User: The target is a YqcI/YcgG family protein from Flavobacteriaceae: MKIKVDTSDASIDITRTSVKDKIENFLITDDHPCVMAQSLFKQERIAFDIYGAMQKNHTASLLLKNIEHYLSEYNFDNNRYQSYLAVFPKDTFKSEQEFEDALWILLQNLHIQDDMPWDKSVSSDSNDENFSFSIKGKAFYIVGMHPESSRNARKSPYPMIAFNLHWQFEQLREHELYGNVRDTIRERDKERNGSINPVLRDFGTASEALQYSGKRNNEKWKCPFHKV

The starting minibinder is: QTIEERMRRAKRRMKELIKMYIRMIKMLIKLIAEIIEESGGNPSEEEKEEIRELEKLIDEVTDQLIAAEPLYYFTYADYD

Predicted starting complex, target first:
């Protein structure tokens, strides 16, 4: 796991080890149900940084710079799954609604400060099925986590947000790969249709914006994001 | 369709995809084990190359699983 220190807050160095220990407890010690998340942590494929309050413009400014750096080191050629995790150990939210509000304020502040056009491969309309949030011209799938989440997988020790390049999910495919495996094993499979078209958007979801905070939103939910 | 109905359908499709990847990996591992057993634990250079190709394919399927499984648990698994 890469270690980055916010040079504007010297106290972060003291708490960084405790933050990493809590993340390890969440994923490894407490046996998180997602085995692959445990594996990614053990392989040091989850980078993280510690931030101040989610709702502050300065937080968005730092996060934007760090995500730009993360993107500059991302190897699109080797197709290896990685994740970037922003941790907010000093924020406290009393409800899923409070966390959701803070998350969208942060995303709005990132967008306002972003100098790159929206990723052309996705919609910028948060009500659109093809919507993905764009940071520095790249689409991301946002996973918000916090101690009061109603979803076990997202009930983390701190408020934190995983930024997952949407491109990694665009590489999900099964038809060609299934065919290659089948041919290698030499099973006689009368061209059985094992193809599933598993792009994230093809999994029958509404806008992924509904899912970012982890709160269970219905059709009446109005995304607070507005593109400028 | 309601959002919950859409998410339940996506959950089932994602679960089946993950099951498929797991089956593929298990079948490839079994094939490697068969090659090693048939060689008496001493595979020829040709058999070693075959094992390397199977391991490469296992790596490719594993990369797909590593992307799909977190998506399932963090987004879809809690819909019933």
């Amino acid at each position: 796991m890469k270690i980055k220190v916010d040079t504007s807050d010297a106290s972060i160095d003291i708490t960084r080890t405790s933050v990493k220990d809590k993340i390890e407890n969440f994923l490894i010690t407490d046996d998180h149900p997602c085995v692959m998340a445990q594996s990614l942590f053990k392989q040091e494929r989850i980078a993280f940084d510690i931030y101040g309050a989610m709702q502050k413009n300065h937080t968005a400014s730092l996060l934007l710079k760090n995500i730009e750096h993360y993107l500059s080191e991302y190897n699109f050629d080797n197709n290896r799954y990685q994740s970037y995790l922003a941790v907010f150990p000093k924020d406290t939210f009393k409800s899923e609604q409070e966390f959701e509000d803070a998350l969208w304020i942060l995303l709005q502040n990132l967008h306002i400060q972003d100098d790159m056009p929206w990723d052309k491969s996705v919609s910028s309309d948060s009500n659109d099925e093809n919507f993905s949030f764009s940071i520095k011209g790249k689409a991301f799938y946002i996973v918000g986590m916090h101690p009061e989440s109603s979803r076990n997988a997202r009930k983390s020790p701190y408020p934190m947000i995983a930024f997952n390049l949407h491109w990694q999910f665009e590489q999900l495919r099964e038809h060609e790969l299934y065919g290659n495996v089948r041919d290698t094993i030499r099973e006689r499979d009368k061209e059985r249709n094992g193809s599933i078209n598993p792009v994230l958007r093809d999994f029958g979801t509404a806008s992924e914006a509904l899912q970012y905070s982890g709160k269970r939103n219905n059709e009446k939910w109005k995304c607070p994001f507005h593109k400028v | 369709q309601t959002i919950e109905e859409r998410m339940r359908r996506a959950k089932r499709r994602m679960k089946e995809l993950i099951k498929m990847y797991i089956r593929m990996i298990k079948m490839l591992i079994k094939l490697i084990a068969e090659i090693i057993e048939e060689s008496g634990g001493n595979p020829s250079e040709e058999e070693k190359e075959e094992i390397r190709e199977l391991e490469k394919l296992i790596d490719e399927v594993t990369d797909q699983l590593i992307a799909a499984e977190p998506l399932y648990y963090f987004t879809y698994a809690d819909y019933d």

Reply: All structures and binding effects discussed here are computed, not measured.

User: The first mutant changes binder leucine 65, which touches target Met36, to methionine. True or false: this would favor binding.

Reply: False; it is predicted to disfavor binding. No reliable pose emerges, so the cause is unclear. The starting sequence remains the working design.

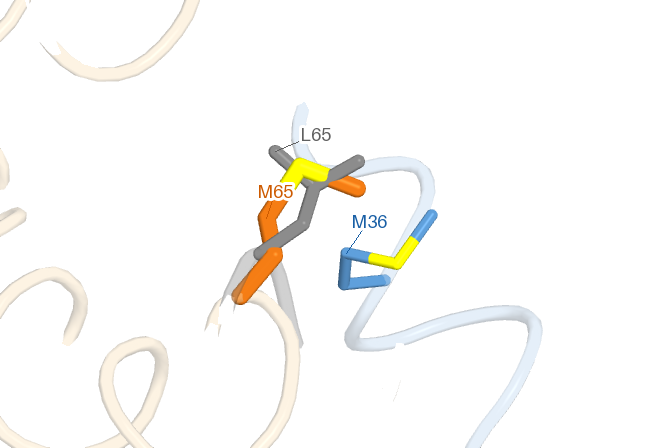
Leucine 65 to methionine, overlaid on the earlier pose beside target Met36, with the old side chain gray, the new orange and target residues blue. In every panel, a dashed line is a polar contact in that particular model; a bond that most other predictions lack is treated as absent in the text.

User: Binder Ile3 contacts target Leu210 and Glu219, and binder Ala67 meets target Tyr81. What is the expected outcome of isoleucine 3 to histidine plus alanine 67 to asparagine?

Reply: Probably diminished binding, so both are dropped. The modelled pose is uncertain, and neither edit can be blamed alone.

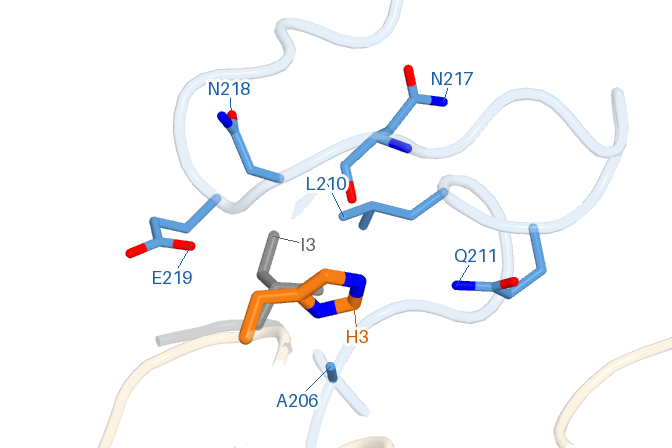
Isoleucine 3 to histidine, near target Leu210 and Glu219.

User: In the binder's second helix, Gln64 touches target Leu172 and hydrogen-bonds to the backbone on either side. Should glutamine 64 to arginine be considered a gain-of-binding edit?

Reply: Yes, the predicted gain is large, and it enters the working design. Arginine hydrogen-bonds to target Gln171, lies against Leu172 and Leu177, and forms a salt bridge with Glu174. Its long stem and charged tip plausibly suit this greasy patch beside an acid.

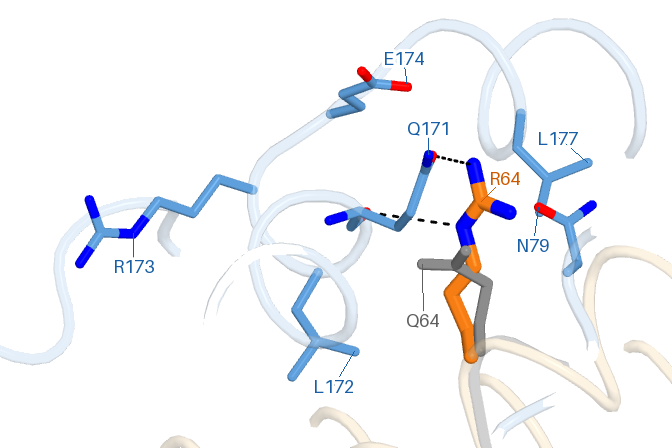
Glutamine 64 to arginine, with target Gln171, Leu172, Glu174 and Leu177.

User: Binder Pro70 rests on target Cys34 and Met36. Would proline 70 to methionine loosen the grip?

Reply: No, the modelled grip tightens, and the edit is kept. Methionine reaches target Ala37 and Tyr81. Binder Asp63 gains a salt bridge to target Arg45, though binder Glu69 loses hydrogen bonds. Removing proline may also relieve strain in the helix.

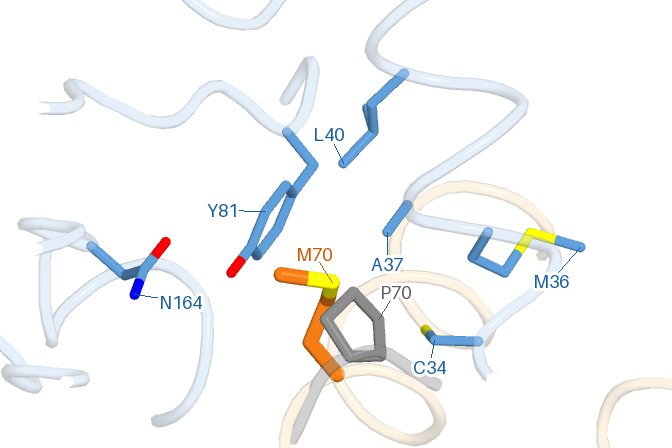
Proline 70 to methionine, among target Cys34, Met36, Ala37 and Tyr81.

User: Binder Thr75 hydrogen-bonds to target Tyr141. Would threonine 75 to tryptophan hurt binding?

Reply: Yes, it's predicted to hurt. The ring contacts target Tyr141, Val143, Glu208 and Tyr212, but the hydrogen bond to Tyr141 disappears. Extra bulk apparently cannot replace a well-placed hydroxyl, so threonine stays.

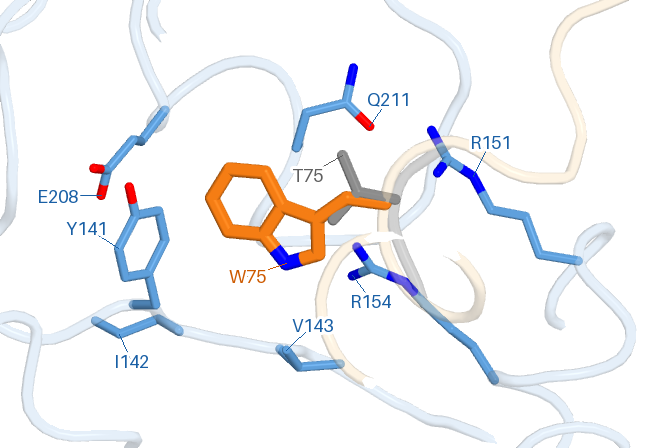
Threonine 75 to tryptophan, with target Tyr141, Val143 and Glu208.

User: Binder Ala67 now nestles against target Tyr81, Phe169 and Leu172. Is it correct that alanine 67 to isoleucine outperforms the working design?

Reply: Incorrect; it is predicted to underperform. It adds contact with target Gln168, but binder Asp63 loses its hydrogen bond to the target's Tyr81 backbone. A branched side chain may nudge the helix away. Alanine stays.

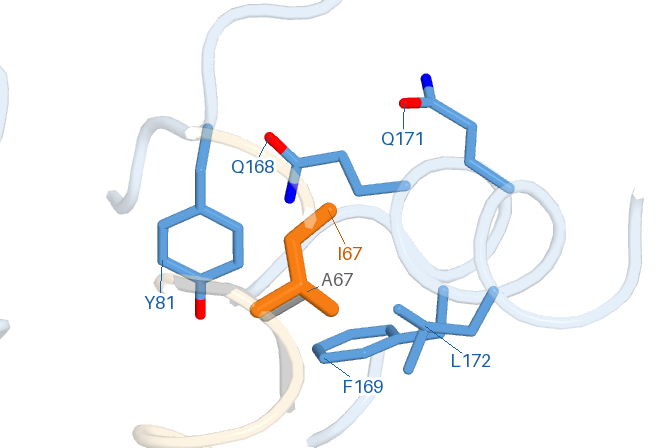
Alanine 67 to isoleucine, among target Tyr81, Gln168, Phe169 and Leu172.

User: Met27, in the binder's first helix, touches target Ile185, Arg192 and Ile196. True or false: methionine 27 to glutamine would favor binding.

Reply: False; predicted binding is about the same, so methionine remains. Glutamine keeps only target Ile185, suggesting that the other contacts contribute little.

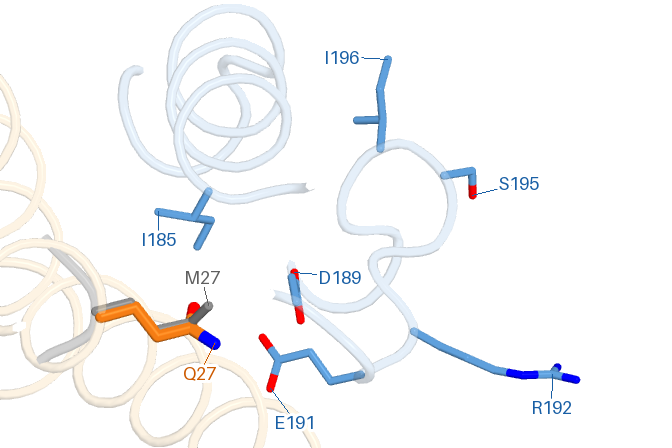
Methionine 27 to glutamine, near target Ile185, Arg192 and Ile196.

User: Binder Asp63 pairs with target Arg45, and Asp78 in the binder's tail touches target Arg151. What is expected from aspartate 63 to glutamate plus aspartate 78 to glutamate?

Reply: Probably improved binding, and both join the working design. Binder Glu63 retains the salt bridge, while Glu78 adds hydrogen bonds to the backbone of target Asn152 and Ala153. Longer reach with the same charge may help, though the credit cannot be divided.

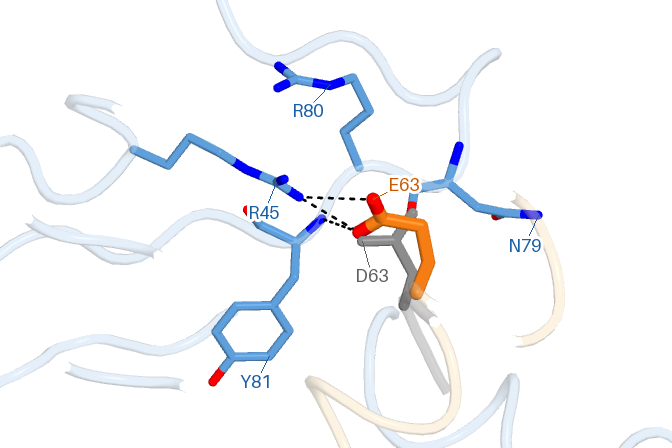
Aspartate 63 to glutamate, with target Arg45, Arg80 and Tyr81.

User: Binder Glu50 forms a salt bridge with target Arg188. Should glutamate 50 to aspartate count as a gain of binding?

Reply: No, it is computed to be neutral and is not adopted. The shorter acid makes no lasting target contact, so this bridge seems dispensable.

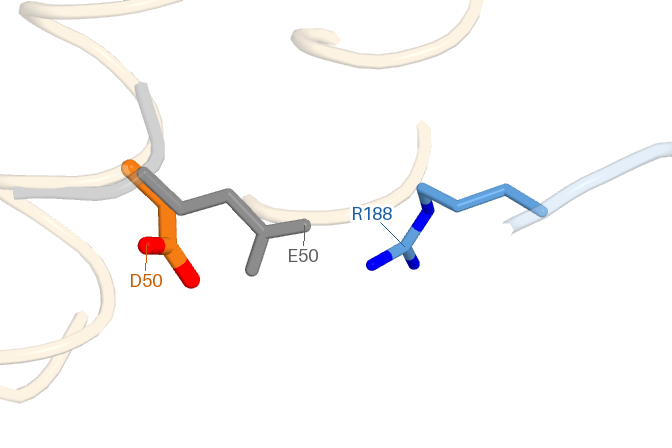
Glutamate 50 to aspartate, beside target Arg188.

User: Binder Ala10 grazes target Phe203, while binder Ala67 sits against target Tyr81, Phe169 and Leu172. With alanine 10 to methionine and alanine 67 to arginine, would the binder lose grip?

Reply: Yes, its predicted grip loosens, so both alanines stay. Methionine only brushes target Gly204. Arginine pairs with target Glu174 but abandons Phe169 and Leu172, and binder Arg64 ends up near the like-charged target Arg173. Lost packing and repulsion may contribute, but neither edit is isolated.

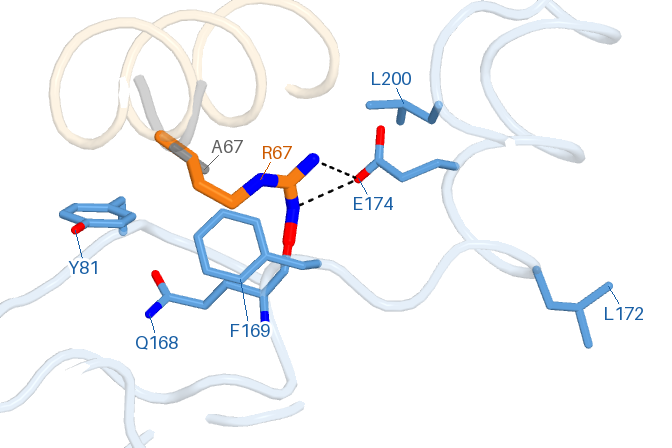
Alanine 67 to arginine, with target Tyr81, Phe169, Leu172 and Glu174.

User: Binder Arg64 still pairs with target Glu174 and touches Gln171, Leu172 and Leu177. Would reverting arginine 64 to glutamine hurt binding?

Reply: No, the prediction shows no real effect. Glutamine gives up those contacts and hydrogen-bonds to the backbone of target Gln168. Arginine stays, but its earlier advantage seems to depend on context, perhaps because the edits kept since then help seat the helix.

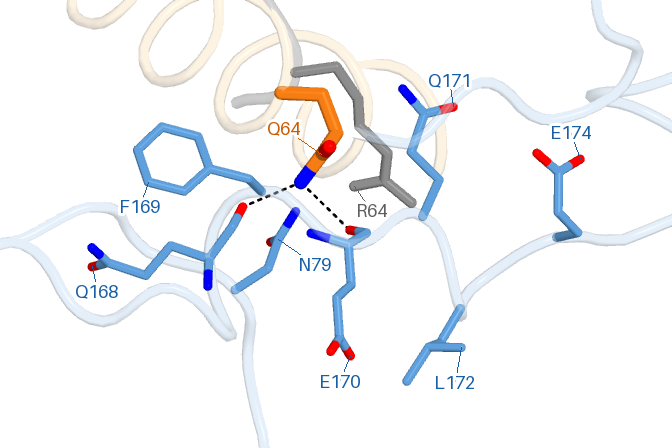
Arginine 64 to glutamine, near target Gln168, Gln171 and Glu174.

User: Binder Arg13 lies near the like-charged target Arg201, and binder Met27 touches target Ile185 and Ile196. Is it correct that arginine 13 to tryptophan with methionine 27 to valine outperforms the working design?

Reply: Incorrect; computed performance is on par, and neither is kept. Tryptophan spreads over target Val199, Arg201, Asp202 and Phe203, while valine touches Ile185 and Arg192. The contacts do not explain why relieving the repulsion brings no net gain.

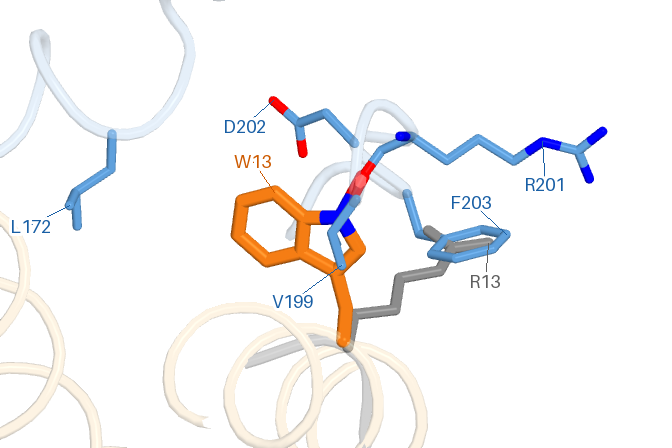
Arginine 13 to tryptophan, with target Val199, Arg201 and Phe203.

User: Binder Met7 leans on target Gln211. True or false: methionine 7 to histidine would favor binding.

Reply: False; it is expected to weaken binding, so methionine stays. Histidine merely skims target Ala206. Binder Glu4 loses its salt bridge to target Arg216, and binder Phe74 loses target Cys34 and Ala37. A flexible, nonpolar chain may hold this region in place better than a polar ring.

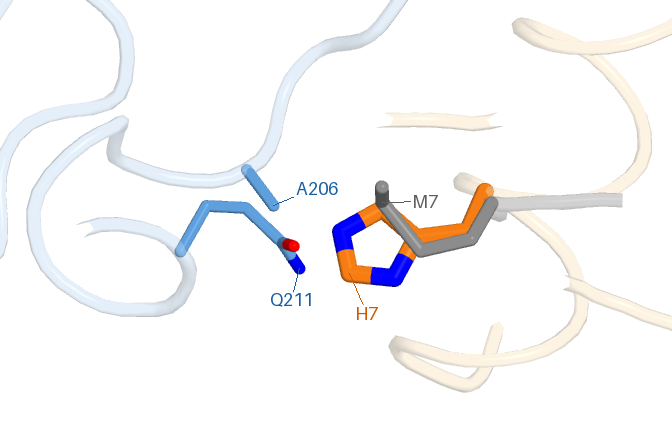
Methionine 7 to histidine, near target Ala206 and Gln211.

User: Binder Arg6 makes only glancing contact with target Thr205 and Ala206. What is the expected outcome of arginine 6 to glutamine?

Reply: Probably unchanged binding, leaving the working design as it is. Glutamine hydrogen-bonds to both residues, but such bonds may simply replace ones made with water.

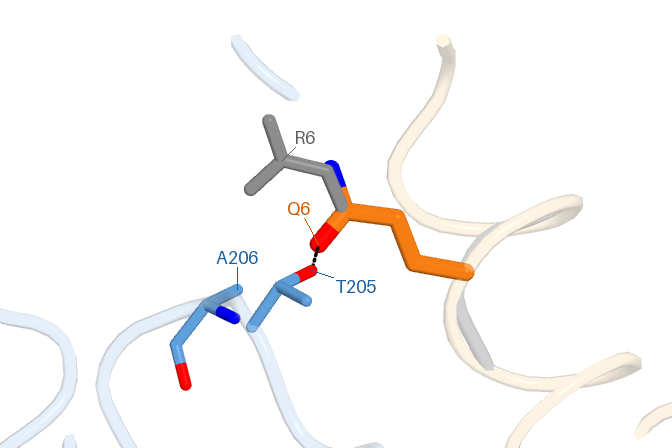
Arginine 6 to glutamine, beside target Thr205 and Ala206.

User: Binder Gln1 hardly reaches target Glu219, and binder Glu78 bonds to the backbone of target Asn152 and Ala153. Is glutamine 1 to lysine plus glutamate 78 to leucine a gain-of-binding mutant?

Reply: No, it loses predicted binding and is set aside. Lysine finds no stable partner, and leucine touches target Arg151 and Arg216 without glutamate's hydrogen bonds. Losing those is a plausible cause, though the paired edits leave that unproven.

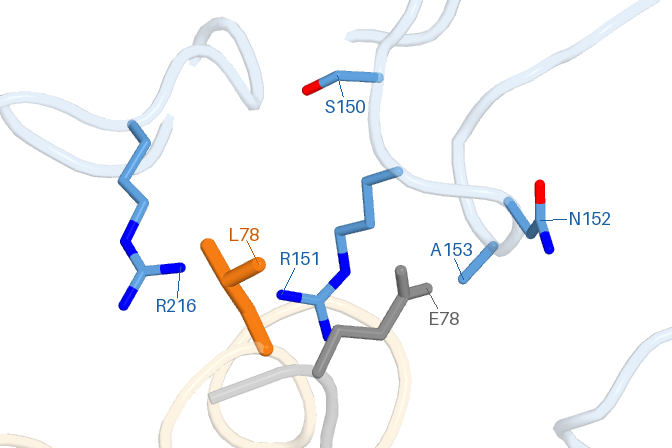
Glutamate 78 to leucine, with target Arg151, Asn152, Ala153 and Arg216.

User: Binder Ile3 contacts target Asn218 and Glu219, and binder Leu57 contacts target Val181 and Thr184. Would isoleucine 3 to threonine with leucine 57 to glutamine loosen the grip?

Reply: No, the modelled grip stays about the same, and neither is carried forward. Threonine adds hydrogen bonds to target Glu219, and glutamine to Thr184, perhaps offsetting their weaker hydrophobic character.

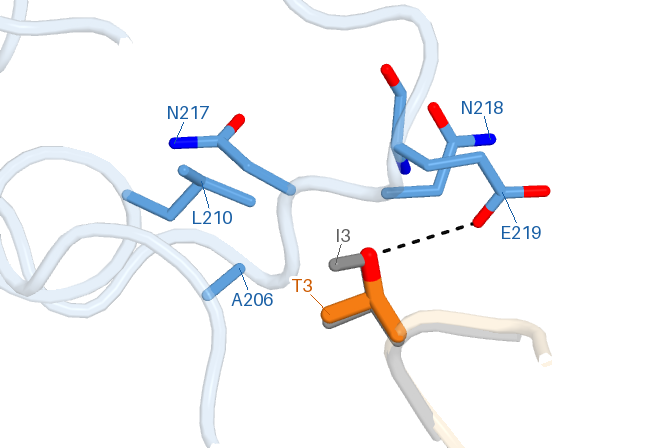
Isoleucine 3 to threonine, near target Asn218 and Glu219.

User: Which design comes out best overall?

Reply: It combines aspartate 63 to glutamate, glutamine 64 to arginine, proline 70 to methionine and aspartate 78 to glutamate, and is predicted to bind far better than the start: QTIEERMRRAKRRMKELIKMYIRMIKMLIKLIAEIIEESGGNPSEEEKEEIRELEKLIDEVTERLIAAEMLYYFTYAEYD

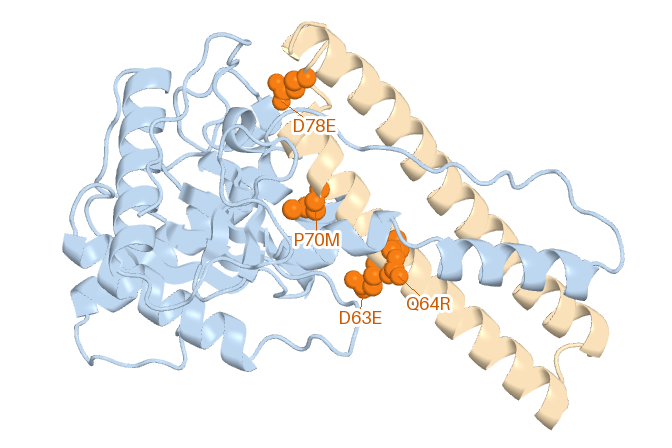
The final complex, with the target pale blue, the binder pale orange and side chains that differ from the start as orange spheres.

User: What does this target want from a binder?

Reply: The predictions favor a closely fitted, largely nonpolar face on the second helix. Binder Ile66 and Met70 cover target Leu40 and Tyr81, while binder Leu71 and Phe74 meet target Tyr141 and Val143, respectively. That face seems to need a small alanine at 67 and a hydrogen-bonding threonine at 75. The first helix adds nonpolar contacts, including binder Met7 against target Gln211.

Around these, the predictions favor long polar side chains: the binder's glutamates at 63 and 78, taken together, reaching target Arg45 and the Asn152 and Ala153 backbone. Binder Arg64 suits target Glu174, although glutamine does about as well once the other edits are present.

They argue against bulk at binder positions 67 and 75, proline at 70, histidine at 7, methionine at 65 and possibly leucine at 78. The edits tried at 6, 13, 27, 50 and 57, some in pairs, leave computed binding little changed, so extra contacts alone are a poor guide to improvement.